Substitutions in a minibinder designed against guanylate kinase

Target, guanylate kinase from Bacillota: MRGKLIVISGPSGVGKSTVVKEVMAQCETLQFSVSATTRPMRPGEVDGKNYYFVSRDTFQRLIDEDQLLEYAEYVGNYYGTPVGPLDEALAAGRDVLLDIEVQGALRVKSRRPDAILIFMLAPSFQDIEARLYGRGDTAPELILGRLERARWEYTQAVNYDYLVVNDNVDKAVSEILAILKAEKCKAPERLHLLKEDN

Starting binder, 77 residues: MKMKIIQKKGERYLVALLDEEHGILYLAVAVVKDGEVEVLAAQMQPYGSSEVIDLDDEEKEHVRKLFIEQYKKQVLQ

Folding the sequences together gives this model.
Amino acid sequence: MRGKLIVISGPSGVGKSTVVKEVMAQCETLQFSVSATTRPMRPGEVDGKNYYFVSRDTFQRLIDEDQLLEYAEYVGNYYGTPVGPLDEALAAGRDVLLDIEVQGALRVKSRRPDAILIFMLAPSFQDIEARLYGRGDTAPELILGRLERARWEYTQAVNYDYLVVNDNVDKAVSEILAILKAEKCKAPERLHLLKEDN
Amino acid sequence: MKMKIIQKKGERYLVALLDEEHGILYLAVAVVKDGEVEVLAAQMQPYGSSEVIDLDDEEKEHVRKLFIEQYKKQVLQ
């Protein structure tokens, strides 16, 4: 049967990357979607893993051929979700995970209403603040801006299908895996099992 | 495009550069001193990723131009 499109969002500081990495390790049928961008690859990035790093001409062709689920331009560079690899995986019966920000996720939902949107929360907003200061990977002068972004993202969580709290990584992973299983058991997915032609 | 001033400390501004369709597009720290604008740091979060990306010097120059445009409209008027 066709796989499910899963979208995970959540502000920086909720520990989403750790949870996603562990979900991917435990679910062999889940494929990660890699976005395309026209920006140059940076040190430590790997083409086909962080992004598909493509030329502007290539990206424009993807636009012209309607081969992007969503895209936008930032600082003179395009970013978007290629439809081809995503639909190939879904047709092969694999589930596809998109780890994207809120506005991209809402655009995906509008284009693919059967997409499953999961929003990740910290146990408290103060946990986000503490994690941003403690991690050291955010310039201190930008942390207030990151918190303002996180507050806005939290206002959008009502548009999601599921809210998962990352208090404990193992519990958050277990909840996401349970959601994936439950979505495959929905009645529309299993109506063909009611046929009597055996 | 709109600019929201999140914090001002003297000549230092922490701003969000917004598009109504996209919400917060960029976060930047700018200094406005003696008629000059310098972007000390800037970040973005692109749609196809949840990764927060620090902008390099060329990308910060793009943000600097956007800041100046909004600063003239919102602060100097």

In the starting model, the binder's strands and loops meet several parts of the target. A helical stretch from E141 to R149 offers two leucines and a glycine among charged side chains. A largely nonpolar patch comprises A72, Y74, V75 and Y79, and a more polar segment runs from D99 to R107. Binder loop residues also reach target S35, R42 and Y51.

All structures and binding outcomes described here come from computation rather than experiment. Each candidate is made from the running best, initially the starting binder, and compared with it.

Candidate 1. S49Y/E51W places two aromatic residues in a binder loop, where S49 hydrogen-bonds to target Y51 and E51 lies near the like charge of target E45. The pair is expected to reduce affinity. The model cannot place this binder reliably, so its new contacts are unknown. Added bulk and loss of the serine hydroxyl may outweigh any relief of charge repulsion, but the two effects cannot be separated.

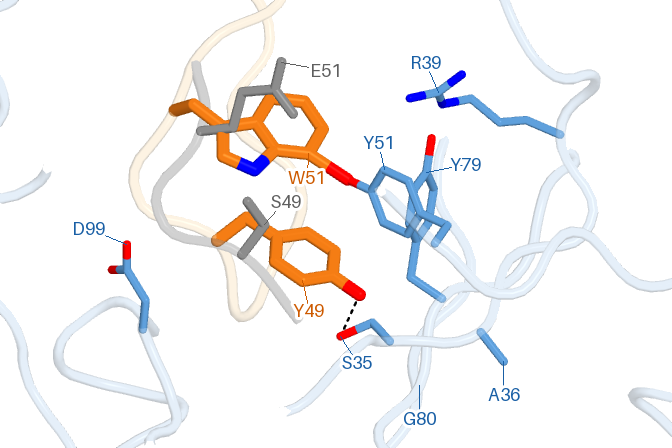
S49Y/E51W, with old side chains in gray, new ones in orange and target residues, including S35, R39 and Y51, in blue. Here and below, any dashes link polar atoms that lie close in one sampled model; a bond that most other predictions lack is treated as absent in the text.

Candidate 2. L27F enlarges a residue of the binder's third strand that rests against target G145 and R146. Affinity is expected to fall, and the binding geometry is uncertain. Glycine leaves a shallow hollow on a helix, which may accommodate leucine more easily than a rigid ring.

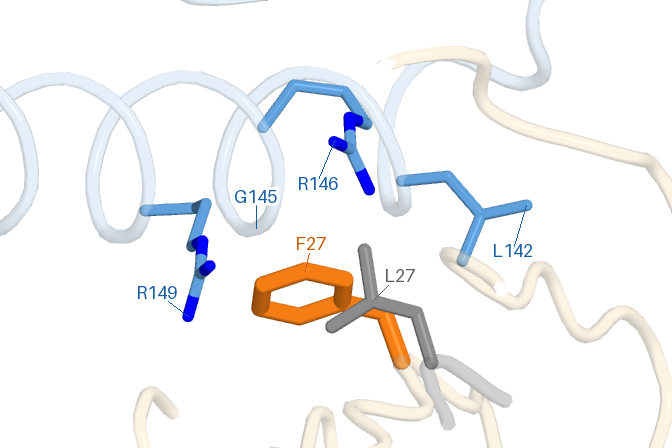
L27F beside target L142, G145, R146 and R149.

Candidate 3. Binder L55, a loop residue in contact with target V75, becomes aromatic in L55F. This is expected to reduce affinity. No dependable arrangement of the complex emerges; since both residues are hydrophobic, size or shape is the more plausible cause.

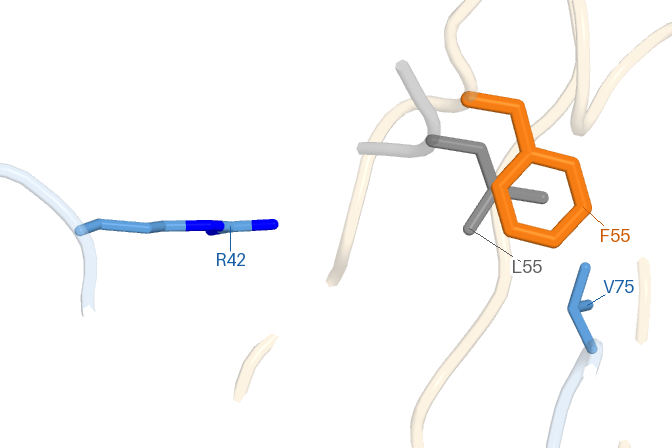
L55F with target R42 and V75.

Candidate 4. H22Q alters a binder loop residue whose backbone hydrogen-bonds to target Q103. The expected result is reduced affinity, with the new contacts unresolved. Glutamine has the same backbone groups, so the original bond does not explain the result.

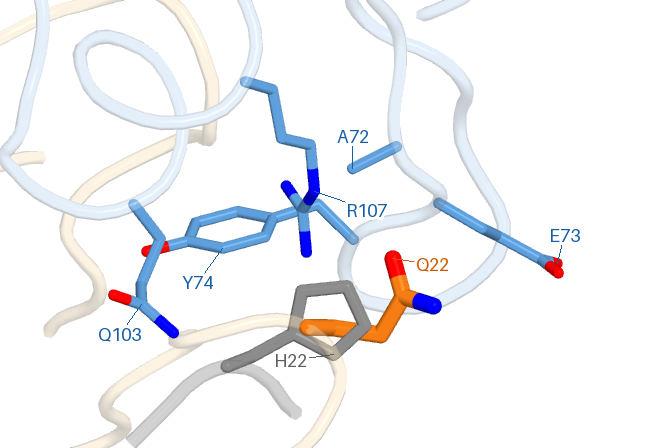
H22Q near target E73, Q103 and R107.

Candidate 5. S50K replaces a loop serine that sits against target D99 and hydrogen-bonds to it through both backbone and side chain. The substitution is expected to reduce affinity greatly, and the binder's placement becomes unreliable. Although lysine could in principle pair with aspartate, it is probably too long for a close approach that suits a small hydroxyl.

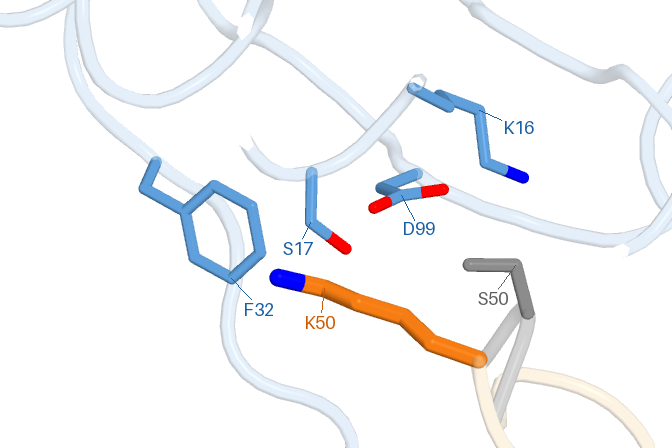
S50K among target K16, S17, F32 and D99.

Candidate 6. In the binder's fourth strand, A41F adds a ring where alanine touches target L142. It is expected to reduce affinity. The model does not settle on a complex, but a methyl group that already reaches the target helix may leave little room for more.

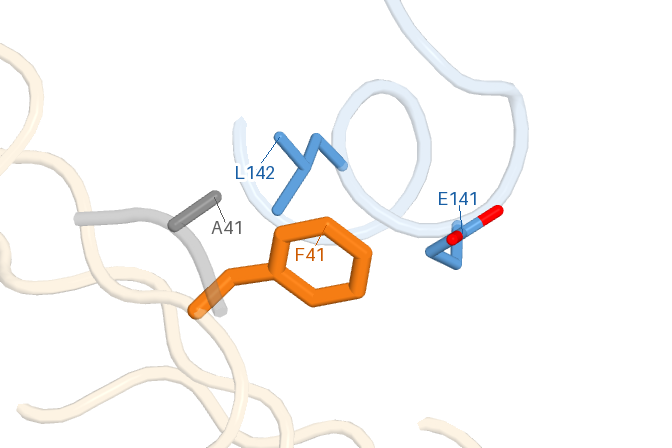
A41F next to target E141 and L142.

Candidate 7. L27E substitutes an acid for the binder leucine lying against target G145 and R146. Reduced affinity is expected, and the geometry is too uncertain to establish a salt bridge with R146. Together with L27F, this suggests that the position needs both moderate size and nonpolar character.

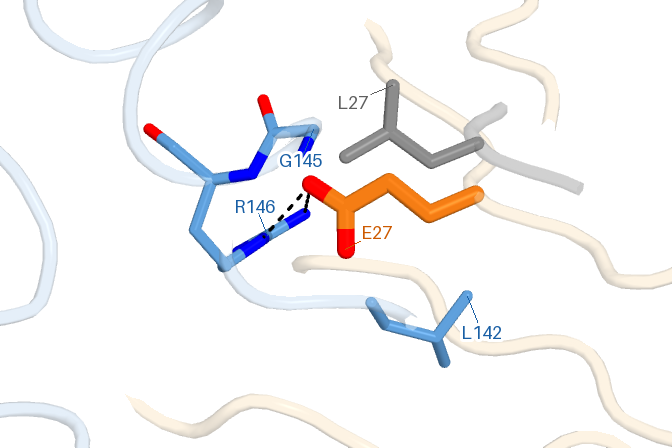
L27E with target L142, G145 and R146.

Candidate 8. I24Q changes a third-strand residue that leans on target R149 and hydrogen-bonds to it through the backbone. The change is expected to reduce affinity. Its contacts cannot be assigned with confidence. Glutamine may be a poor replacement for a nonpolar, β-branched side chain that favors strand structure.

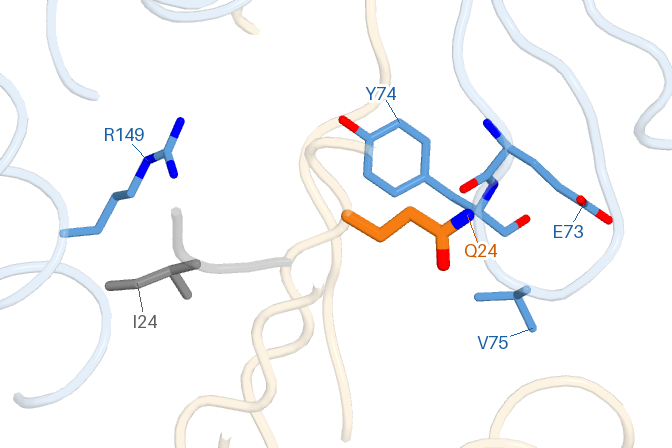
I24Q laid onto the earlier design's pose, with target E73, Y74, V75 and R149.

Candidate 9. On the binder's helix, E59F replaces a glutamate that forms a salt bridge with target R42 and touches V75. Affinity is expected to decrease. No trustworthy placement is obtained, but phenylalanine cannot keep the charge pairing, which is a likely cost.

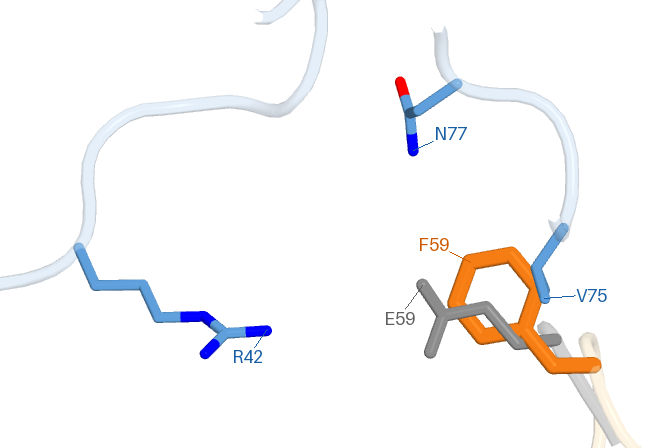
E59F near target R42, V75 and N77.

Candidate 10. M44L exchanges one hydrophobic residue for another in the fourth strand, where methionine contacts target Y74, V75 and Y79. It is expected to reduce affinity and leaves the complex poorly defined. A flexible, unbranched chain may follow this patch better than leucine can. The starting binder remains the running best.

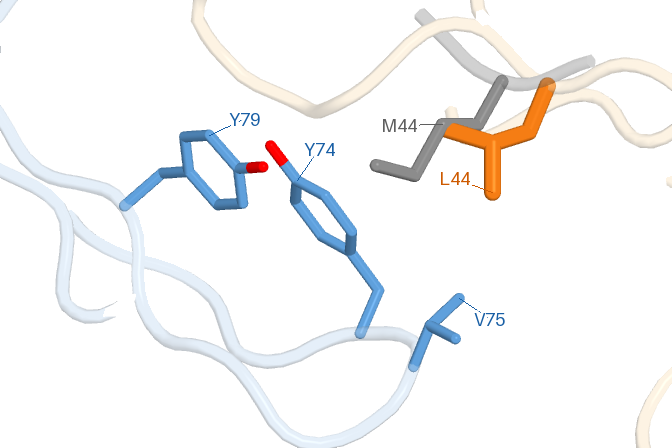
M44L with target Y74, V75 and Y79.

Candidate 11. L25F enlarges a third-strand leucine that contacts target Y74. This substitution is expected to enhance affinity greatly. F25 lies against target R149 instead, and its neighbors rearrange. Binder H22 and I24 both gain contact with target E73, and H22 forms a backbone-to-backbone hydrogen bond with it. Binder I24 gives up its packing against R149, while Y26 loses its contact and hydrogen bond with target V75. An aromatic face suits arginine, so a cation–π interaction may contribute, as may the new backbone pairing. L25F is carried forward.

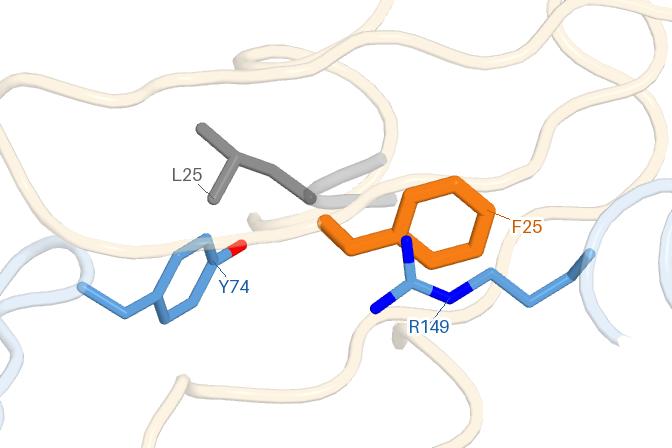
L25F with target Y74 and R149.

Candidate 12. H22N shortens the loop histidine that now rests on target E73 and pairs with its backbone. A large reduction in affinity is expected. N22 has neither interaction, and its backbone bonds to target R107 instead. Since glutamine also scores below histidine in the earlier background, the ring may position this loop in a way that amides do not.

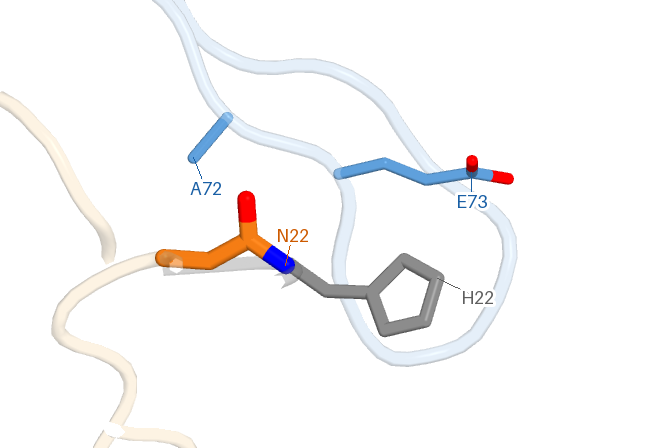
H22N beside target A72 and E73.

Candidate 13. Q43K/L55K introduces two lysines, replacing a fourth-strand glutamine against target L142 and a loop leucine that now only grazes target Y74. Together they are expected to reduce affinity sharply, and no reliable complex results. Positive charge may be poorly tolerated beside these nonpolar groups, though neither substitution can be blamed alone.

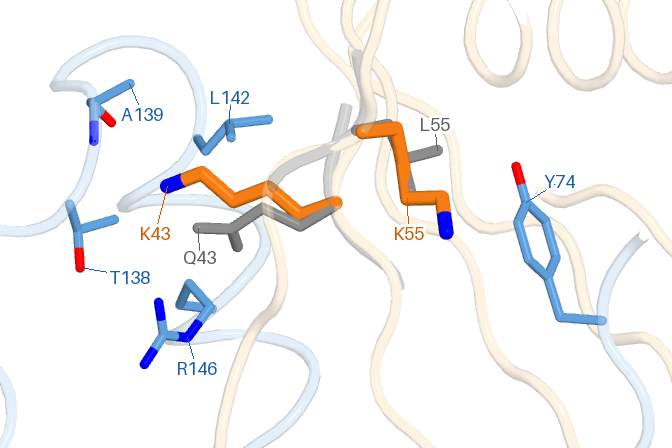
Q43K/L55K laid onto the earlier design's pose, with target Y74, L142 and R146.

Candidate 14. Q45N removes one methylene from a fourth-strand side chain that lies against target E101. It is expected to reduce affinity. N45 hydrogen-bonds to target R146 in place of the E101 contact, and the new bond apparently does not compensate for the lost reach.

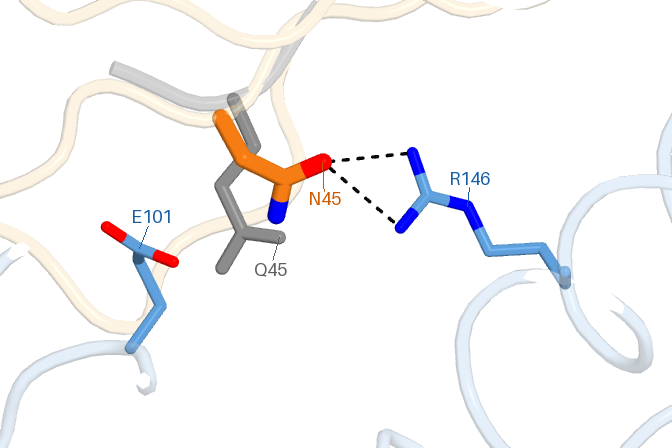
Q45N with target E101 and R146.

Candidate 15. E20L makes a binder loop residue nonpolar at a position whose backbone hydrogen-bonds to target R107. Affinity is expected to drop substantially. L20 keeps that bond, so the direct contacts do not explain the loss. Glutamate may offer longer-range attraction to the arginine or keep the loop well solvated.

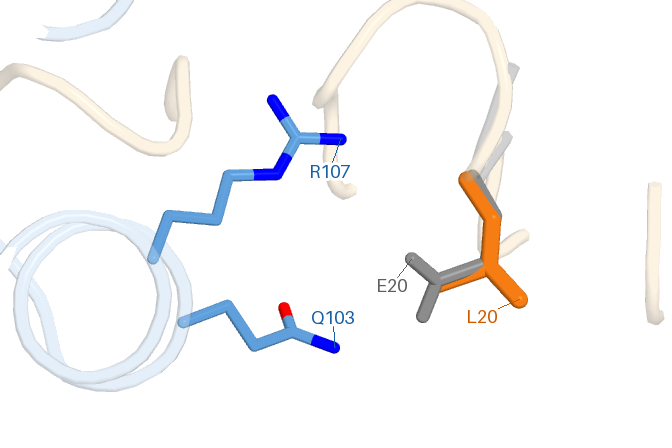
E20L near target Q103 and R107.

Candidate 16. In the binder's second strand, L18N puts an amide where leucine makes only marginal contact with target Q103. The substitution is expected to enhance affinity. N18 remains just as peripheral, but elsewhere backbone-to-backbone hydrogen bonds form between binder Y47 and target E101 and, as in the starting model, between binder S50 and target D99. Binder P46 loses its packing against target Y79, and binder E51 loses a salt bridge to target R42 and a hydrogen bond to target Y51. The benefit is probably indirect, through reseating of this loop. The running best now carries L18N/L25F.

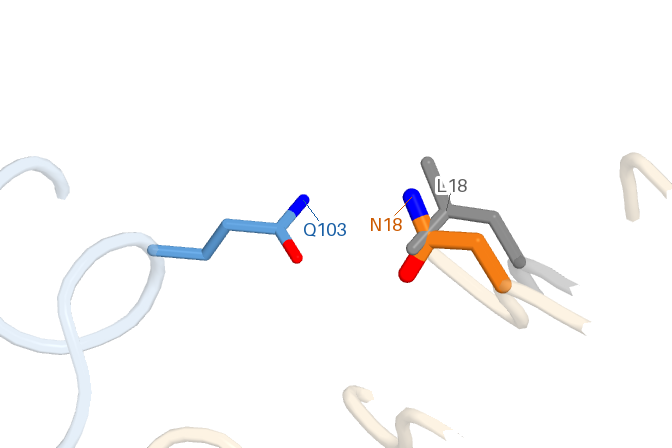
L18N with target Q103.

Candidate 17. P46M/G48T changes the end of the fourth strand and the following loop. Binder P46 only brushes target A72, Y74 and E101, as G48 does target E70 and I100. The pair is expected to enhance affinity. M46 settles against target A72 and Y79, and T48 against target E70, Y71 and A72. Binder E59 gains a hydrogen bond to target Y74, while Y47 loses its packing against target E101. The larger side chains plausibly fill space along the target strands, although their separate contributions are unknown. Both are kept.

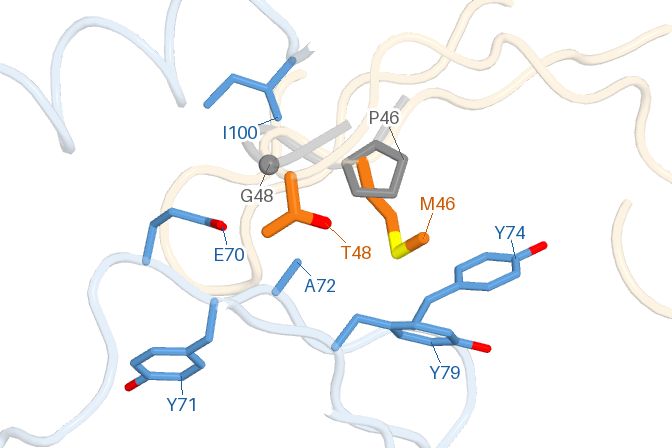
P46M/G48T beside target E70, Y71, A72 and Y79.

The best design overall carries L18N/L25F/P46M/G48T. Its interface is modelled with confidence, and its affinity is expected to be much higher than that of the starting binder.

Final binder: MKMKIIQKKGERYLVALNDEEHGIFYLAVAVVKDGEVEVLAAQMQMYTSSEVIDLDDEEKEHVRKLFIEQYKKQVLQ

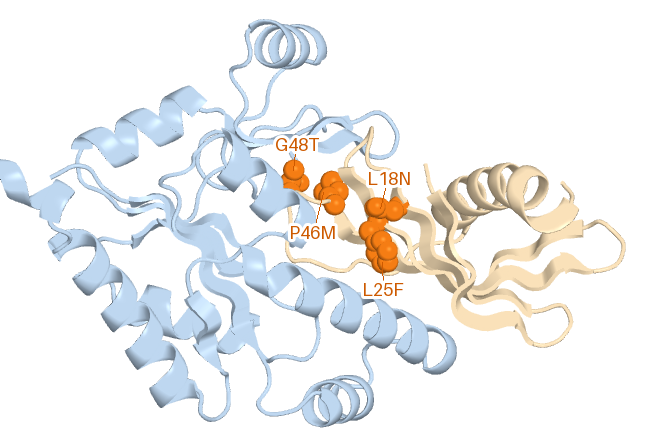
The whole final complex, with the target in pale blue, the binder in pale orange and side chains that differ from the start as orange spheres.

Along the target helix from E141 to R149, the predictions favor mostly nonpolar side chains matched in size to each position. These are an aromatic ring at binder position 25 against R149, leucine at 27 over G145 and R146, and a small residue at 41 beside L142. Binder I6, L14, V29 and the uncharged Q43 extend this face. Against the target strand residues from E70 to Y79, the predictions favor histidine at binder position 22, methionine at 44 and the M46/T48 pair, with I24, Y26 and E59 gathered around target Y74.

Along target D99 to R107, the favored interface relies heavily on backbone hydrogen bonds, made in the final model by binder E20, S49 and S50. Here the predictions prefer a small hydroxyl at binder position 50, the reach of glutamine at 45, glutamate at 20 and asparagine over leucine at 18, while Y47 contacts target Q103 and R107. They most strongly disfavor lysine at 50, paired lysines at 43 and 55, asparagine at 22 and leucine at 20. They also argue against adding aromatic bulk indiscriminately: the ring that suits position 25 lowers predicted affinity at 27, 41, 55 and 59.